The target is a TIR domain-containing protein from Gammaproteobacteria.

Target sequence: MKIFVSYTTRDSIINHQSLAALVEPISIFGKPFIDLIHNDSEDKQARVESELKESNILLLLRTNSIQYSKWVKWEVTTALNLGIPIKMINVENMMPTNSQLIAAIQG

Starting minibinder sequence: HPITRGEWGLEIEEAVKENVIRSGDPDKADALQSWIRFVLDVLGGRAPEVRRKLREIYAAVEASR

Computed backbone of the complex, before any changes:
Amino acid sequence: MKIFVSYTTRDSIINHQSLAALVEPISIFGKPFIDLIHNDSEDKQARVESELKESNILLLLRTNSIQYSKWVKWEVTTALNLGIPIKMINVENMMPTNSQLIAAIQG
Amino acid sequence: HPITRGEWGLEIEEAVKENVIRSGDPDKADALQSWIRFVLDVLGGRAPEVRRKLREIYAAVEASR
């Protein structure tokens, strides 16, 4: 199962270190793609497009500023147009726990 | 203002609705309707006009299935 992780760094709780810490917990359920962590390609936008189109779910980390991210808006729109399920976790003051990941991904 | 969760989402749902209905694809209908339910839960009692429009889109997709 391929898990595309959608987020904005506009909210400081979402950053390189906090996203990197999610890789192992998410890996229990499938293969995560986190752009900030995994995108080493020369054409980063093309990489995001191909990874999203090949994903089985989009995992949205909904933070307070999510609505200001055109990148997240595009990712959600694209997932819906492809019929890719969107799983959501509200993220306010701490990153998702293992229990929240289970509930969102398997729910 | 949390209204942008509804406005941002409504723009998405309006854009996707025609593709979903035209395609007749049950996976796309399920994905869009599940997304709309999530947005409605987030809005709660807020943004009544946005919520009404979202419910109309949900119903239009349901009727097309």

All structures and outcomes described here are computed predictions, untested by experiment.

## Candidate 1: positions 1 and 16

The likely effect of His1Asn/Val16Ile is much weaker predicted binding than that of the parent, the best design so far and here the starting sequence. Binder Val16 rests against target Leu80 and Asn81, whereas His1 has no lasting contact. The larger isoleucine may fit poorly against this target helix, but the candidate cannot be placed reliably, and neither change is tested alone. Both are dropped.

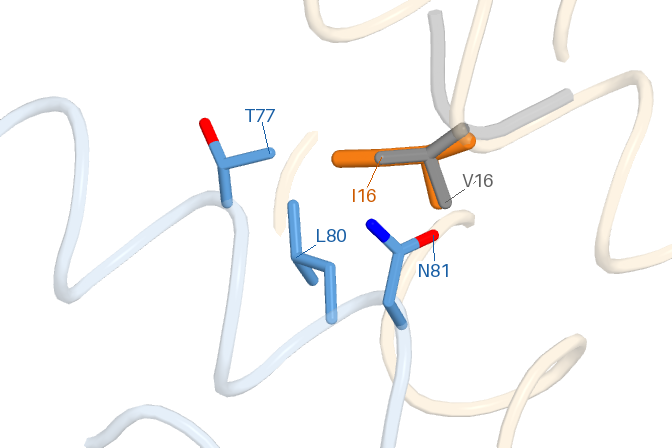
Val16Ile overlaid on the parent's pose, with the old side chain gray, the new one orange and target Thr77, Leu80 and Asn81 blue. Dashes in these pictures mark polar contacts in a single prediction; the text counts only contacts that most of the models share.

## Candidate 2: positions 27 and 38

When Asp27Arg/Phe38Gln is introduced, the modelled complex is much tighter. Binder Asp27 only grazes target Gly83, but arginine lies against it and hydrogen-bonds to its backbone. Binder Gln38 gives up phenylalanine's contact with target Arg62, keeps Met88 and bonds to the backbone of Ile86 and Met88. An amide can both donate and accept hydrogen bonds, which plausibly suits this strand, although either change could account for the gain. This candidate becomes the parent.

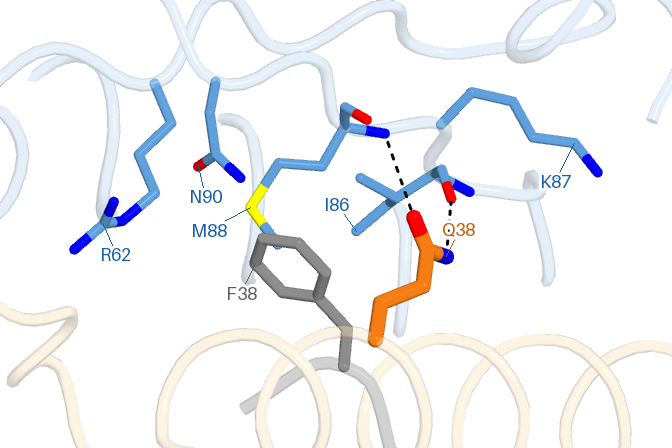
Phe38Gln beside target Arg62, Ile86 and Met88.

## Candidate 3: positions 3 and 18

Ile3Tyr/Glu18Asp, compared with the parent, produces tighter predicted binding. Neither position holds a steady contact before or after. Elsewhere, binder Trp8 gains a hydrogen bond to the backbone of target Gln67, and binder Val16 reaches target Thr77, but the contacts do not show how the changes bring this about. Both are carried forward.

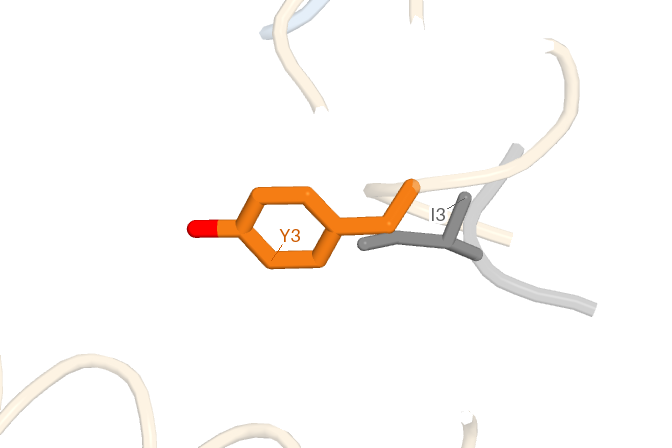
Ile3Tyr, with no target residue near enough to draw.

## Candidate 4: positions 8 and 31

With Trp8Leu/Ala31Ile, predicted binding worsens. Binder Leu8 keeps target Ile66, Gln67 and Lys73 but loses Val72 and, having no side-chain donor, the hydrogen bond to Gln67. Binder Ala31 meets only target Gly83, while isoleucine extends along that loop to Ile84 and Pro85. Either the loss of the indole or the added bulk at the loop could be responsible. The parent is retained.

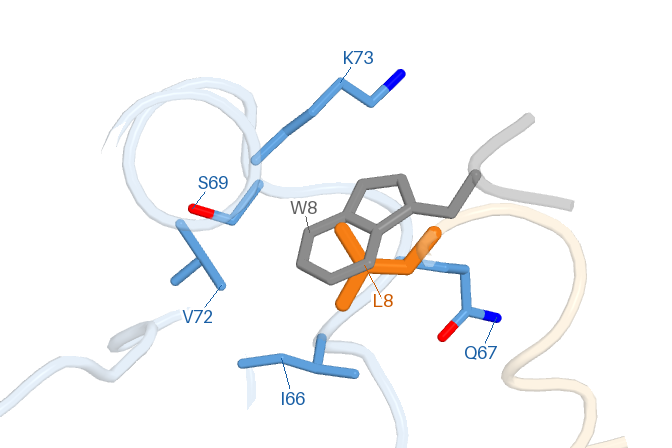
Trp8Leu among target Ile66, Gln67, Val72 and Lys73.

## Candidate 5: positions 2 and 35

The Pro2Tyr/Trp35Lys candidate is expected to bind far less tightly than the parent, and is discarded. It has no dependable bound arrangement. In the parent, Pro2 touches target Arg62, and Trp35 covers a hydrophobic patch of target Leu60, Val76, Leu80, Ile86 and Met88. Putting a charge on that patch is the likelier cause, though the proline change may contribute.

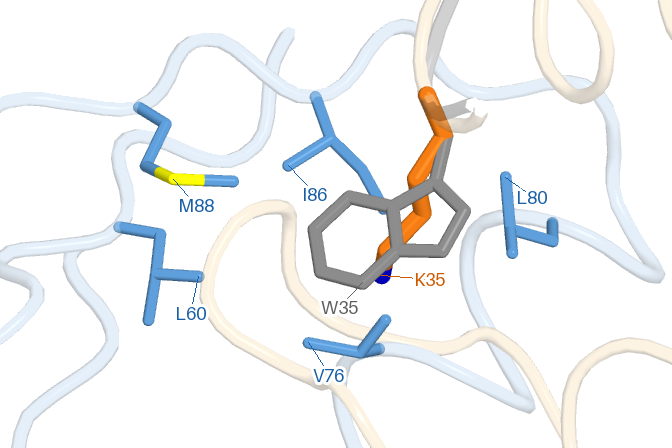
Trp35Lys overlaid on the parent's pose, with target Leu60, Val76, Leu80, Ile86 and Met88.

## Candidate 6: positions 16 and 32

The predicted effect of Val16Met/Leu32Met is that binding gets weaker. Binder Met16 keeps target Thr77 and Asn81 but loses Leu80, which binder Met32 now meets more fully than leucine did. Binder Asn19 also loses its bond to the backbone of target Asn81, and binder Lys28 leaves target Leu82. The longer side chains may disturb the fit at the end of this target helix, and neither is kept.

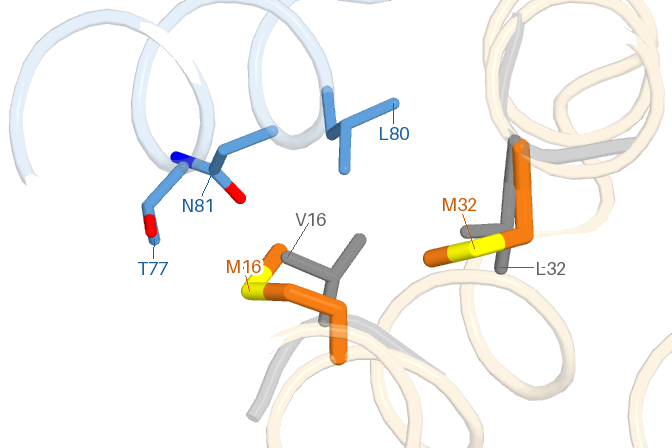
Val16Met/Leu32Met near target Thr77, Leu80 and Asn81.

## Candidate 7: positions 11 and 31

When Glu11Thr/Ala31Val is introduced, the computed complex is far weaker, and its geometry is uncertain. Threonine cannot reproduce the salt bridge from binder Glu11 to target Lys73, and a branched valine may crowd target Gly83, where alanine sits. The two explanations cannot be separated, and the parent stands.

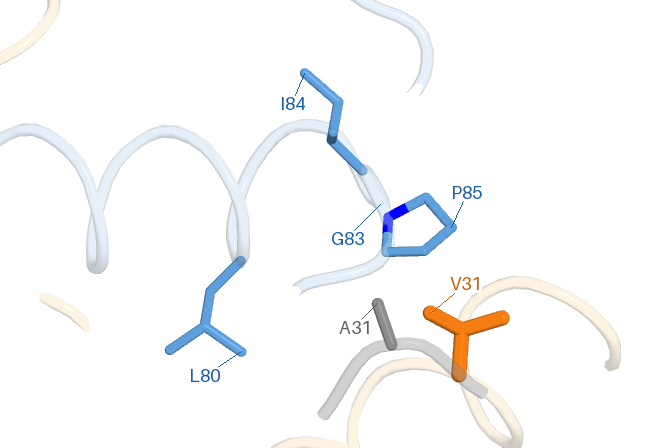
Ala31Val beside target Leu80, Gly83, Ile84 and Pro85.

## Candidate 8: positions 16 and 38

Val16Met/Gln38Tyr produces much looser predicted binding than the parent, with no trustworthy placement, and is set aside. Tyrosine removes the amide that bonds to the backbone of target Ile86 and Met88. Since Met16 accompanies a smaller loss in candidate 6, and Phe38 is replaced in a much improved design, an aromatic ring may be ill suited to this strand.

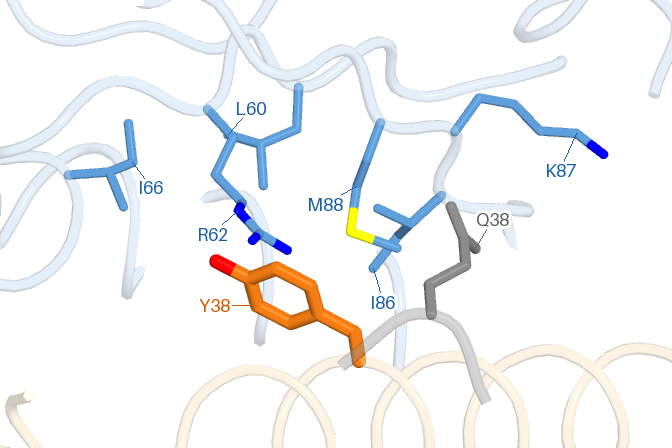
Gln38Tyr with target Arg62, Ile86, Lys87 and Met88.

## Candidate 9: positions 8 and 19

For Trp8Phe/Asn19His, predicted binding worsens sharply. Binder Phe8 holds target Val72 and Lys73 but loses Ile66 and Gln67. Binder His19 touches target Asn81 without asparagine's hydrogen bonds. The binder shifts, and its Lys28 leaves target Leu82 and Gly83, perhaps because two separate holds along the first binder helix weaken together. The parent is unchanged.

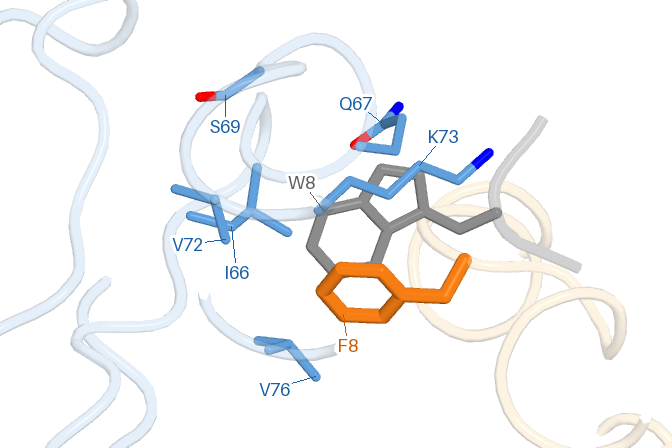
Trp8Phe among target Ile66, Gln67, Val72 and Lys73.

## Candidate 10: positions 27 and 31

The Arg27Lys/Ala31Tyr candidate is predicted to bind much less tightly than the parent, and is not kept. Binder Lys27 preserves the charge but not the hydrogen bond to target Gly83. Binder Tyr31 spreads over target Gly83, Ile84 and Pro85, while binder Val16, Asn19 and Lys28 all lose contacts. The ring may push neighbouring surfaces apart, although its effect is not isolated.

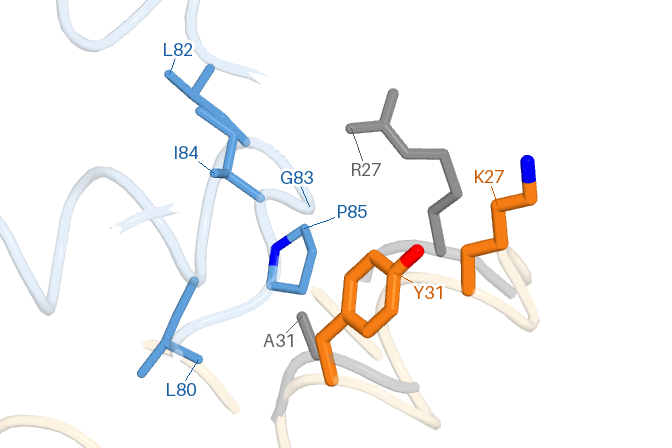
Arg27Lys/Ala31Tyr near target Leu82, Gly83, Ile84 and Pro85.

## Candidate 11: positions 5 and 13

The expected effect of Arg5Phe/Glu13Ala is stronger binding. Binder Arg5 has no stable partner in the parent and, in the starting design, lies near the like charge of target Arg62. Phenylalanine settles against target Arg62, Ile66 and Met88, and binder Tyr3 now engages target Gln67 and Tyr68. Position 13 makes no steady contact either way, so the new ring is the more plausible contributor, though it is not tested alone. This candidate becomes the parent.

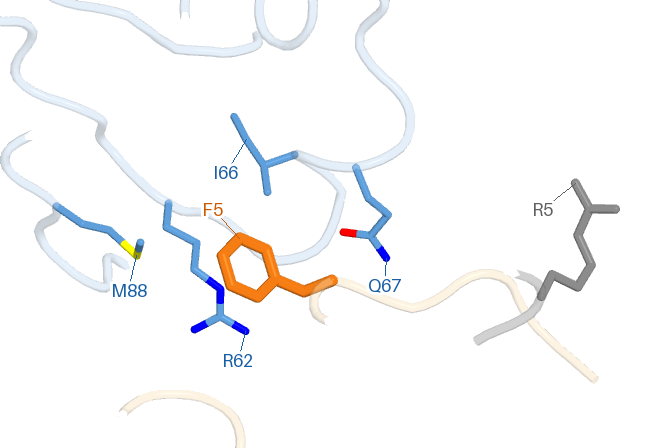
Arg5Phe, with the old binder overlaid on the new pose, beside target Arg62, Ile66, Gln67 and Met88.

## Candidate 12: positions 3 and 32

When Tyr3Glu/Leu32Trp is introduced, the modelled complex is about as tight as before. Binder Glu3 loses tyrosine's contacts with target Gln67 and Tyr68, but binder Thr4 now touches both, possibly compensating. Binder Trp32, like leucine, only brushes target Leu80. The bond from binder Arg27 to target Gly83 disappears without a net cost. The parent is retained.

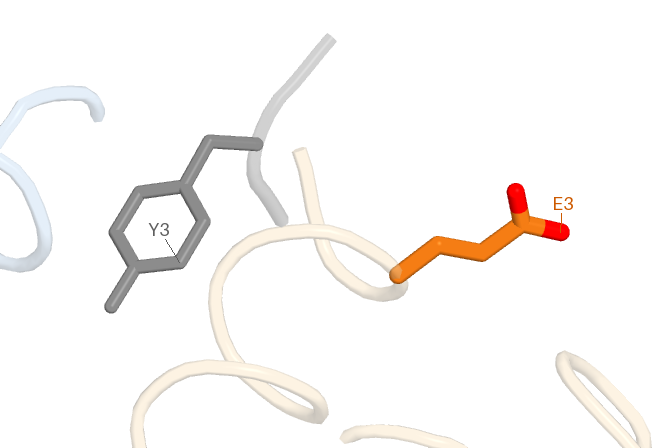
Tyr3Glu, with the old binder overlaid on the new pose and no target residue near enough to draw.

## Candidate 13: positions 4 and 8

Thr4Met/Trp8Met produces predicted binding roughly equivalent to the parent's. Binder Met8 keeps target Gln67 and Lys73 but loses Ile66, Val72 and the hydrogen bond, and binder Tyr3 loses contacts too. New packing may offset this, as binder Met4, Phe5 and Ile12 meet target Gln67, Leu60 and Thr77, respectively. Neither change is adopted.

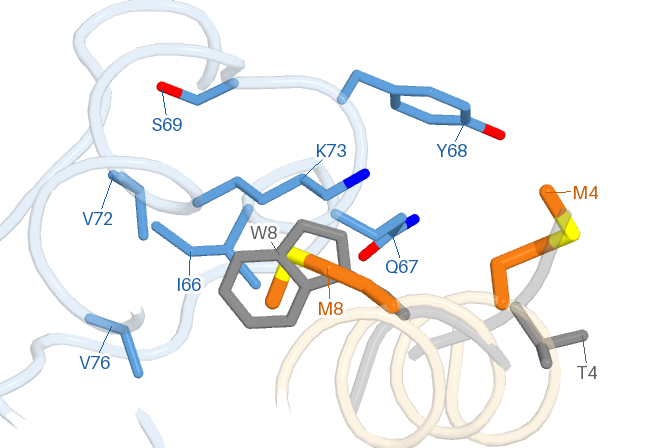
Thr4Met/Trp8Met with target Ile66, Gln67, Tyr68, Val72 and Lys73.

## Candidate 14: positions 8 and 31

With Trp8Tyr/Ala31Met, predicted binding holds. Binder Tyr8 loses target Val72 and trades the bond to Gln67 for bonds to the backbone of target Ile66, Ser69 and Lys73. Binder Met31 reaches the same target loop residues as isoleucine and tyrosine do, so size alone seems not to be the obstacle there, and a flexible, unbranched chain may be easier to accommodate. The parent stands.

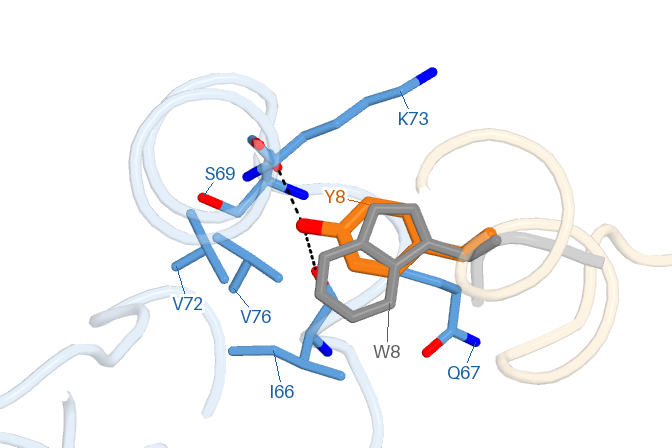
Trp8Tyr among target Ile66, Gln67, Ser69 and Lys73.

## Candidate 15: positions 28 and 38

The Lys28Ala/Gln38Met candidate is expected to bind about as tightly as the parent, which it does not replace. Binder Ala28 gives up lysine's hydrogen bond to target Asn81 and most of its packing. Binder Met38 lies against target Ile86 and Met88 without bonding to their backbone. This suggests that a slender shape at position 38 may matter as much as the amide.

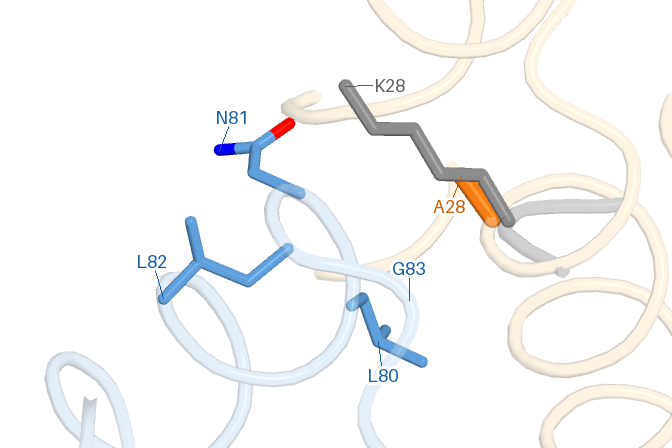
Lys28Ala beside target Leu80, Asn81, Leu82 and Gly83.

## Candidate 16: positions 5 and 16

Phe5Tyr/Val16Leu is predicted to make binding neither appreciably stronger nor weaker. Binder Tyr5 keeps target Arg62 and Ile66 but loses Met88, and binder Gln38 loses its bonds to the target backbone. Binder Leu16 preserves valine's contacts with target Thr77, Leu80 and Asn81, which may explain why it is tolerated. Neither change is carried forward.

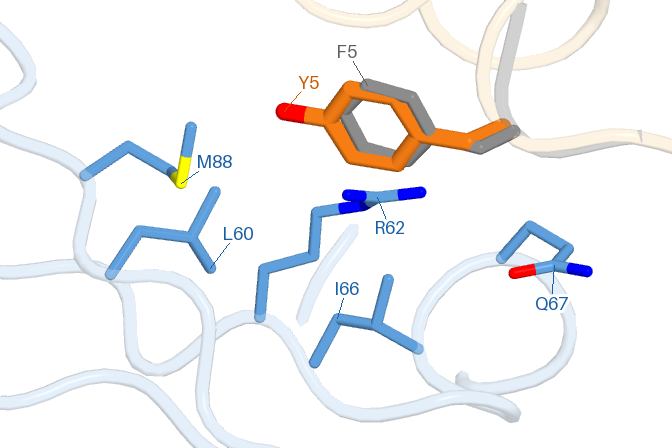
Phe5Tyr with target Arg62, Ile66 and Met88.

## What the predictions favor

The best design is candidate 11, which carries Ile3Tyr/Arg5Phe/Glu13Ala/Glu18Asp/Asp27Arg/Phe38Gln and is predicted to bind far more tightly than the starting design.

Its sequence: HPYTFGEWGLEIAEAVKDNVIRSGDPRKADALQSWIRQVLDVLGGRAPEVRRKLREIYAAVEASR

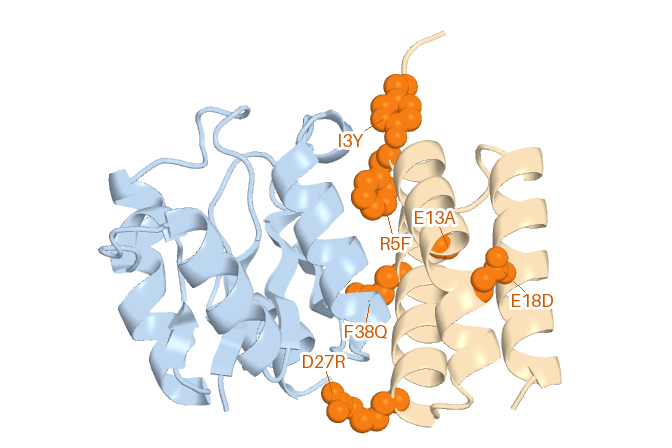
The whole final complex, with the target pale blue, the binder pale orange and side chains that differ from the start as orange spheres.

Because the changes come in pairs, each preference is an inference. The predictions favor a nonpolar centre, with binder Trp35 on the patch around target Leu80, Ile86 and Met88, and binder Ile12 and a valine or leucine at position 16 along the target helix. They also favor phenylalanine or tyrosine at binder position 5, against target Arg62 and Ile66. Position 8 suits a ring able to donate a hydrogen bond, tryptophan or tyrosine, though methionine is tolerated alongside Met4.

Around this centre, the favored design pairs binder Glu11 with target Lys73, binder Asn19 with target Asn81, and binder Arg27 with target Gly83, although that last bond can lapse. Binder position 38 suits glutamine or methionine against the target strand, and position 31 alanine or methionine against the loop. Positions 3, 28 and 32 appear more permissive.

The predictions argue against lysine at binder position 35, arginine at 5, aromatic rings at 38, β-branched or aromatic residues at 31, isoleucine or methionine at 16, and leucine or phenylalanine at 8.